User: What is the target?

Reply: It is an ArsR family transcriptional regulator from Halobacteriales, possibly just one domain of it. The site is mostly helical, with some loops, and mixes aromatic, aliphatic and charged side chains.

User: I have an 85-residue minibinder to start from.

Target: MADSEPGTEAWRKHASAFDRVQAVSQSLSTPRSASWIAAEASVSERTAREHLNRLVKMTVLLEFNNKGTKAYAADPIYQRFQVVRELLDEHDSDGLLDLKENLYAQIEAWQKEYEVNSPEGLREHATRIDNTERTTEIRRTAAEWDITEYRLDVVEDVIDNYVTYM

Starting binder: MTKKERAKLIIYLVFKFNDLNRKYNELKEEAPEGDEELERKLKKIEEKLDKAIEFVNSGDYSKITDEELEEYKKVAEEIEELINQ

Structure prediction before any mutation:
């Protein structure tokens, strides 16, 4: 029988069960059950539960109780620390200042282009447009703007010595 | 310790403890049945990882003293030593 995609087979062979559970669960913005995660990570449900419990204890994941059923998703605080670490690994002080300036410039460009002050304003602007292709592009831009503002907030935290969560 | 040094150490420890937890789980996953020496080592590591869980669950890192941070750093070193022996 032919293998599925080559990357999937290599991932199963070379990533540990723990790594596969962590990778699947860390990608989740919508909480999923241990059963769902186990299927996606190619592990038993018992193995998934064991690793998910460890990941919650290590603050990598949040645990939710949805009507008596446990579900898991990425912890936003841990994700923020990952961004902080990446920024510190990739940039010196001048590099961070350059990145900050570029992120501000992009936000300013969107504000000028759409004559709005925020991604929320941009989404509201999209509701007044009677063109599906154009509203799709504007909503994509609003999502990109959200990400840019988040990244700017983290960059400013790093420049100001990491005070938000310390 | 300076505020910047303190922030770097906290971030280092969060990710170091998670890396050590990952290595612990990998070692546990690969452990052959009946290897009593390895089982004892894994139990020692697990007990020290309880301190790692305490650290990452403190909720407010500003309340941890510099002395306590150095103690957590020593715990991380002890876990790593156990994994690598």
């Amino acid at each position: 029988m032919a293998d599925s995609e080559p990357g999937t087979e290599a991932w199963r062979k070379h990533a540990s069960a723990f790594d596969r559970v962590q990778a699947v669960s860390q990608s989740l913005s919508t909480p999923r059950s241990a059963s769902w995660i186990a299927a996606e990570a190619s592990v038993s449900e018992r193995t998934a539960r064991e690793h998910l419990n460890r990941l919650v204890k290590m603050t990598v994941l949040l645990e939710f109780n949805n009507k008596g059923t446990k579900a898991y998703a990425a912890d936003p605080i841990y994700q923020r620390f990952q961004v902080v670490r990446e920024l510190l690994d990739e940039h010196d002080s001048d590099g961070l200042l350059d990145l900050k300036e570029n992120l501000y410039a992009q936000i300013e460009a969107w504000q000028k282009e759409y004559e709005v002050n925020s991604p929320e304003g941009l989404r509201e602007h999209a509701t007044r447009i009677d063109n599906t292709e154009r509203t799709t592009e504007i909503r994509r831009t609003a999502a990109e703007w959200d990400i840019t503002e988040y990244r700017l907030d983290v960059v400013e935290d790093v420049i100001d010595n990491y005070v938000t969560y310390m | 310790m300076t505020k910047k040094e303190r922030a770097k150490l906290i971030i280092y420890l969060v990710f170091k403890f998670n890396d050590l937890n990952r290595k612990y789980n990998e070692l546990k996953e690969e452990a052959p049945e009946g290897d009593e020496e390895l089982e004892r080592k894994l139990k020692k590591i697990e007990e020290k990882l309880d301190k790692a869980i305490e650290f990452v669950n403190s909720g407010d890192y500003s309340k941890i003293t510099d002395e306590e941070l150095e103690e957590y750093k020593k715990v991380a070193e002890e876990i790593e030593e156990l994994i690598n022996q």

How much of what follows is measured?

Reply: None of it: the structures and binding effects are all computed, however believable they look.

User: What does N25Q/V56Q do to the binder?

Reply: This mutant is a better predicted binder and becomes the parent. In the first helix, Q25 rests against target F18 as N25 did. In the second, Q56 keeps valine's contacts with target M58 and T59, and its longer, polar side chain adds a hydrogen bond to T59. Binder Y61 also gains a backbone hydrogen bond with target Y165, while binder N57 loses one to the backbone of K57. The new bonds may help, but neither mutation is tested alone.

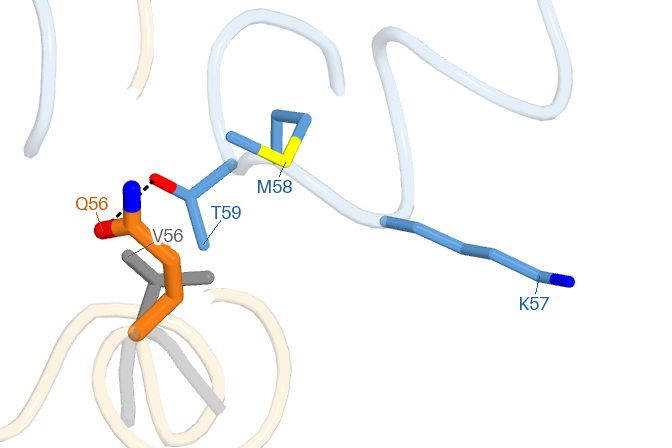
V56Q beside target K57, M58 and T59, with the old side chain gray, the new one orange and target residues blue. The close-ups each come from a single predicted structure, whose polar contacts are dashed; the discussion ignores those that don't recur across predictions.

User: And V14I/F15E?

Reply: It is expected to reduce affinity sharply. I14 still touches target Y78 and F81, but F15 lay against Y78, F81, Q82 and R85, whereas E15 reaches only R85. The salt bridge it forms there probably cannot replace a ring's broad contact.

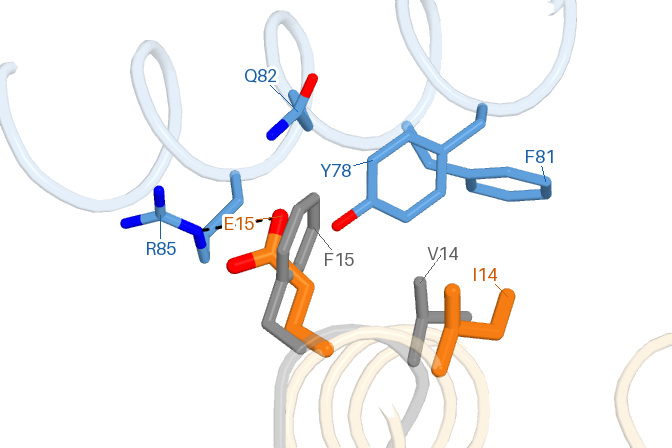
V14I and F15E with target Y78, F81, Q82 and R85.

User: What about K4N/I53Q?

Reply: The pair is computed to be very unfavorable, and no reliable binding mode emerges. In the parent, K4 only grazes target S93, N161 and Y162, while I53 leans on K57. A polar glutamine may be a poor substitute for that hydrophobic contact, though this is conjecture.

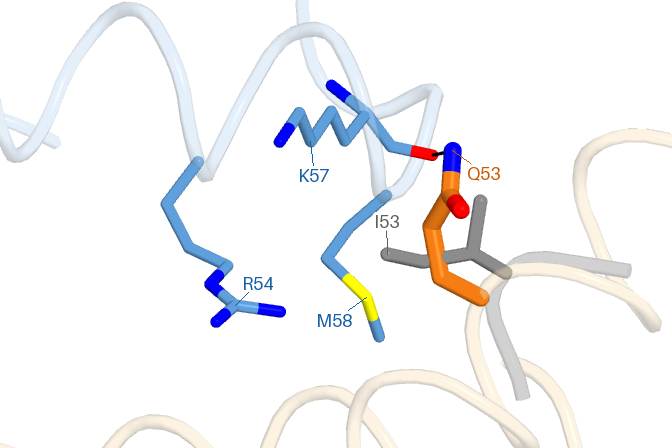
I53Q near target R54, K57 and M58.

User: How does R22L/L49Q fare?

Reply: It is a much poorer predicted binder, with no dependable placement on the target. R22 lay against target F18 and formed a salt bridge with D19, which leucine cannot do. L49 hardly reached target R54, so its replacement might instead disturb the binder's own helix packing.

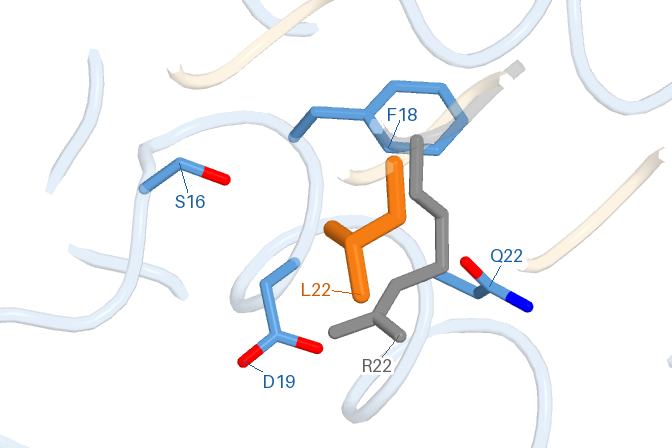
R22L with target S16, F18, D19 and Q22.

User: What happens with I11E/I53T?

Reply: These mutations are expected to hurt badly, and the complex cannot be modelled with confidence. The parent's I11 nestles among target F81, V84, R85 and M166, a largely nonpolar setting where burying a carboxylate would be costly. T53 also shortens the side chain that met target K57.

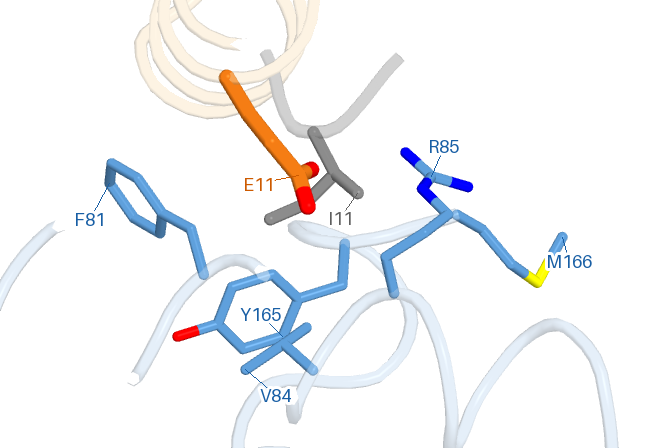
I11E among target F81, V84, R85, Y165 and M166.

User: And N21Y/E26T?

Reply: Predicted affinity falls steeply. N21 hydrogen-bonded to target R54 and touched M58; Y21 contacts both, plus F18, but lacks the bond. T26 brushes target S16 and D19, where E26 had no consistent partner. The binder shifts, and its I11 loses target F81 and M166, perhaps because the bulky tyrosine pushes the helix out of place.

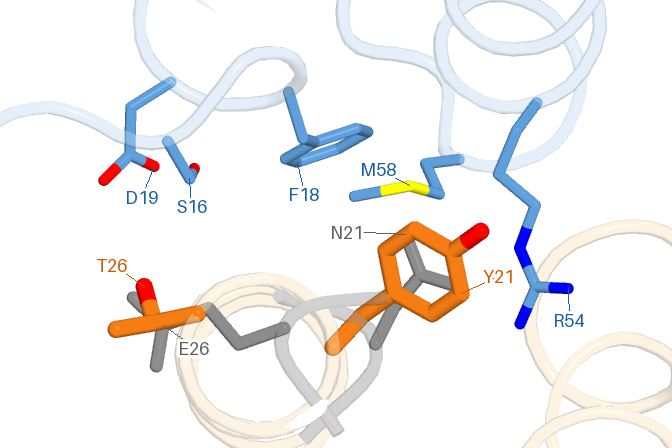
N21Y and E26T with target S16, F18, D19, R54 and M58.

User: What does E26V/D60E do?

Reply: It is computed to be unfavorable. V26 just skims target S16, and E60, in a loop, gives up aspartate's faint contact with Y165. Farther off, binder I11 loses target F81 and M166. The small local changes do not readily explain this.

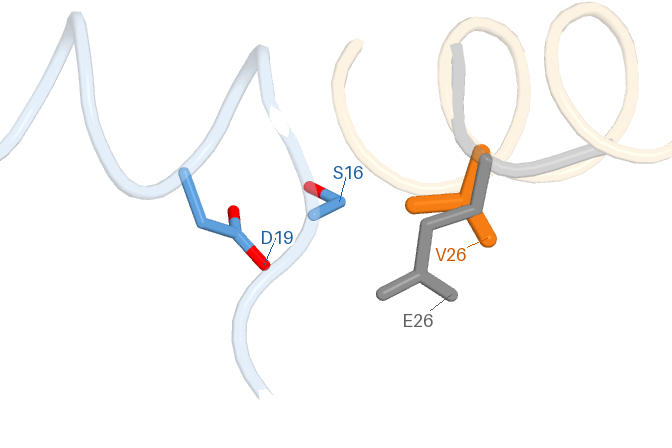
E26V beside target S16 and D19.

User: How about F15Y/Q25R?

Reply: A far poorer predicted binder results, without a trustworthy position on the target. Tyrosine adds a hydroxyl to the ring that met target Y78, F81, Q82 and R85, and arginine puts a long, charged side chain by F18. Either could interfere.

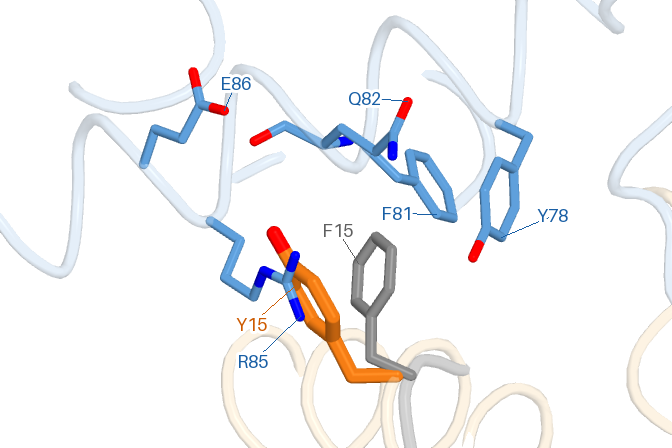
F15Y, with the mutant laid onto the parent's pose, near target Y78, F81, Q82, R85 and E86.

User: And A7W/I11Y?

Reply: This combination is expected to reduce affinity greatly. A7 touched target Y162, yet W7 finds no lasting contact. Y11 keeps F81 and reaches Y162 but loses V84, R85 and M166. The binder moves, and its Q56 and Y61 lose their hydrogen bonds to the target. Two large rings may be more than this surface can accommodate.

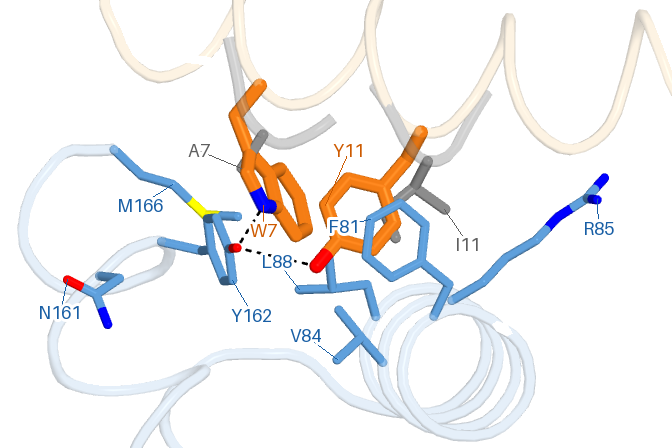
A7W and I11Y with target F81, V84, R85, L88, N161, Y162 and M166.

User: What about I10L/I11T?

Reply: The change is computed to be strongly unfavorable and leaves no credible complex. I10 touched target M166, and leucine at least preserves its hydrophobic character. Threonine is smaller and more polar than I11, so poorer packing on target F81 and V84 seems the likelier cause.

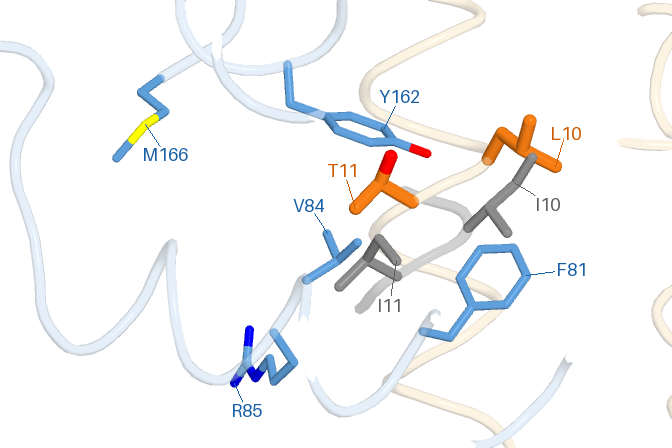
I10L and I11T with target F81, V84, R85, Y162 and M166.

User: How does I11A/S62D come out?

Reply: It is expected to hurt a great deal. A11 retains only target F81, letting go of V84, R85 and M166. In the loop, D62 loses serine's marginal contacts with target Y165 and M166. Alanine is probably too short to fill the space isoleucine occupied.

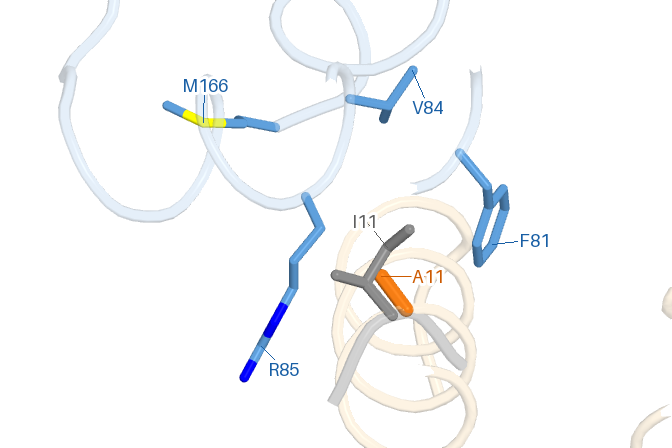
I11A with target F81, V84, R85 and M166.

User: And F15Y/E26V?

Reply: This mutant is a poorer predicted binder. Y15 stays on target Y78, F81 and Q82 and adds hydrogen bonding to the backbone there, but loses R85. V26 grazes S16 and D19, and binder Q56 loses its bond to T59. Extra hydrogen bonds evidently guarantee nothing. Still, the predicted loss is milder than with F15Y/Q25R, suggesting that the partner mutation matters.

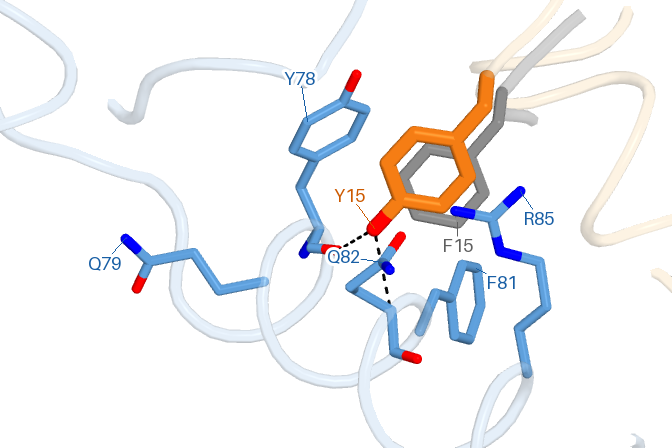
F15Y with target Y78, Q79, F81, Q82 and R85.

User: What does A7L/N21D do?

Reply: It is expected to enhance affinity, and this mutant becomes the parent. Where A7 touched only target Y162, L7 reaches L88, V158, N161 and V163, a mostly hydrophobic patch suited to leucine. D21 stays against M58 and turns asparagine's hydrogen bond with R54 into a salt bridge. Binder K4, N18 and N57 gain hydrogen bonds to target S93, Y78 and the K57 backbone, respectively, although binder I10 and I11 lose M166. Both mutations plausibly contribute, but their shares cannot be separated.

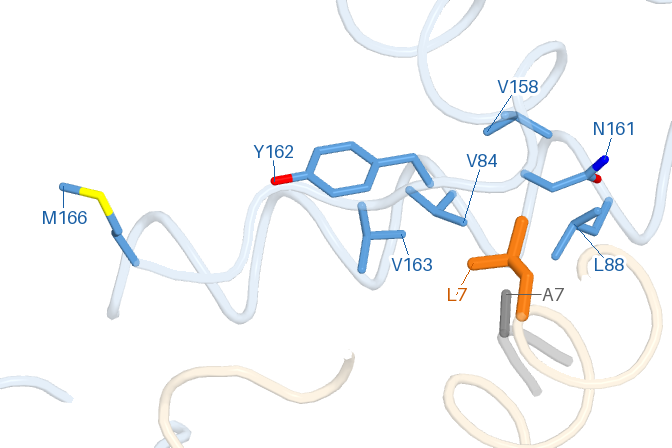
A7L with target V84, L88, V158, N161, Y162, V163 and M166.

User: What about L7F/F15A?

Reply: Against the new parent, it is computed to be unfavorable. F7 keeps target L88 and N161 and adds V84, but loses V158 and V163. A15 touches only R85, leaving Y78, F81 and Q82, and the hydrogen bonds from binder K4 and N18 disappear. Removing the ring at 15 probably costs packing, and the one at 7 does not make up for it.

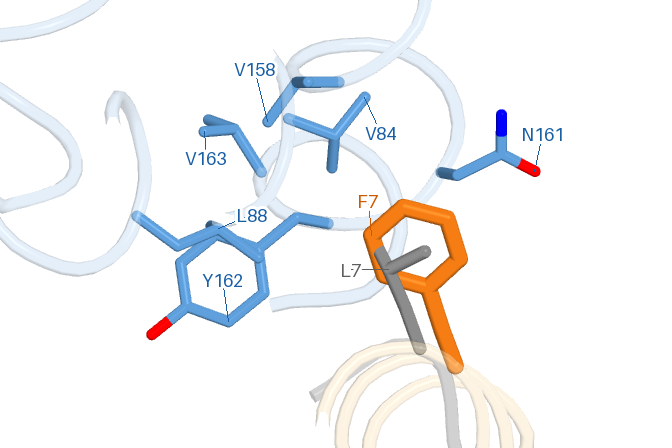
L7F with target V84, L88, V158, N161, Y162 and V163.

User: And F15L/D21P?

Reply: Binding is predicted to be far weaker, with no convincing arrangement of the two proteins. Leucine offers less surface than phenylalanine to target Y78 and F81. Proline removes the charge that paired with R54 and, lacking a backbone NH, is likely to distort the first helix.

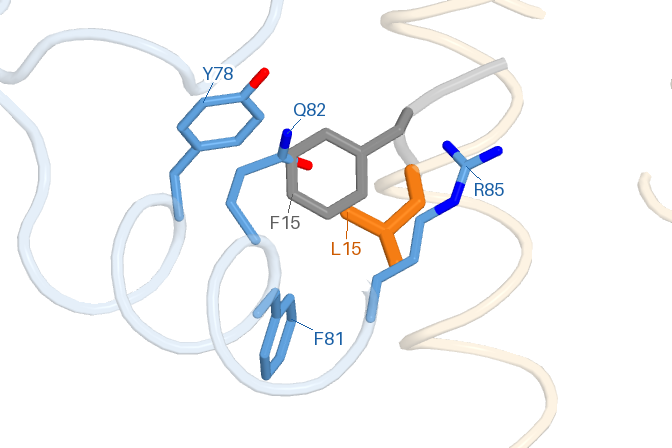
F15L with target Y78, F81, Q82 and R85.

User: Which design is best overall?

Reply: The one carrying A7L/N21D/N25Q/V56Q. It is a far better predicted binder than the start, with a confidently modelled interface.

Final binder: MTKKERLKLIIYLVFKFNDLDRKYQELKEEAPEGDEELERKLKKIEEKLDKAIEFQNSGDYSKITDEELEEYKKVAEEIEELINQ

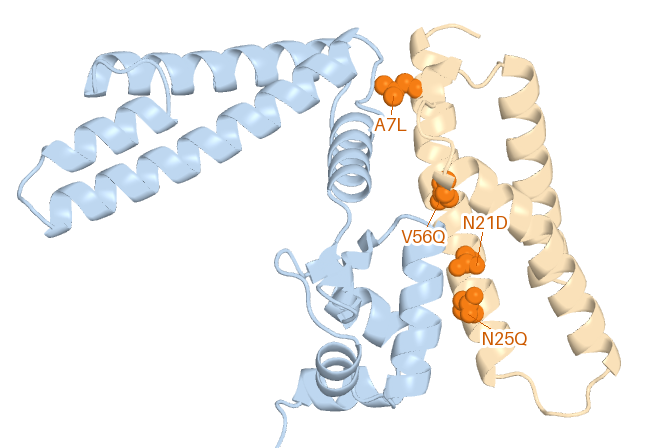
The final complex, with the target pale blue, the binder pale orange and side chains that differ from the start as orange spheres.

User: So what does this target want from a binder?

Reply: The predictions favor a hydrophobic stripe along the binder's first helix: leucine at 7 against target L88, V158 and V163, isoleucine at 11 on F81, V84 and R85, and V14 and phenylalanine at 15 on Y78 and F81. Polar partners follow, with N18 bonding to target Y78, aspartate at 21 pairing with R54, and R22 beside F18 and D19. Glutamines at 25 and 56 suit target F18 and M58, though the Q56 bond to T59 is absent from the final model.

The predictions disfavor small, polar, charged or aromatic replacements at 11, aromatic rings at 7, and tyrosine or proline at 21, and no mutant replacing F15 or I53 matches its parent. Because the mutations all come in pairs, these preferences are inferences. Overall, the models favor well-fitted nonpolar side chains and complementary charges, provided the new polar contacts do not come at the expense of packing.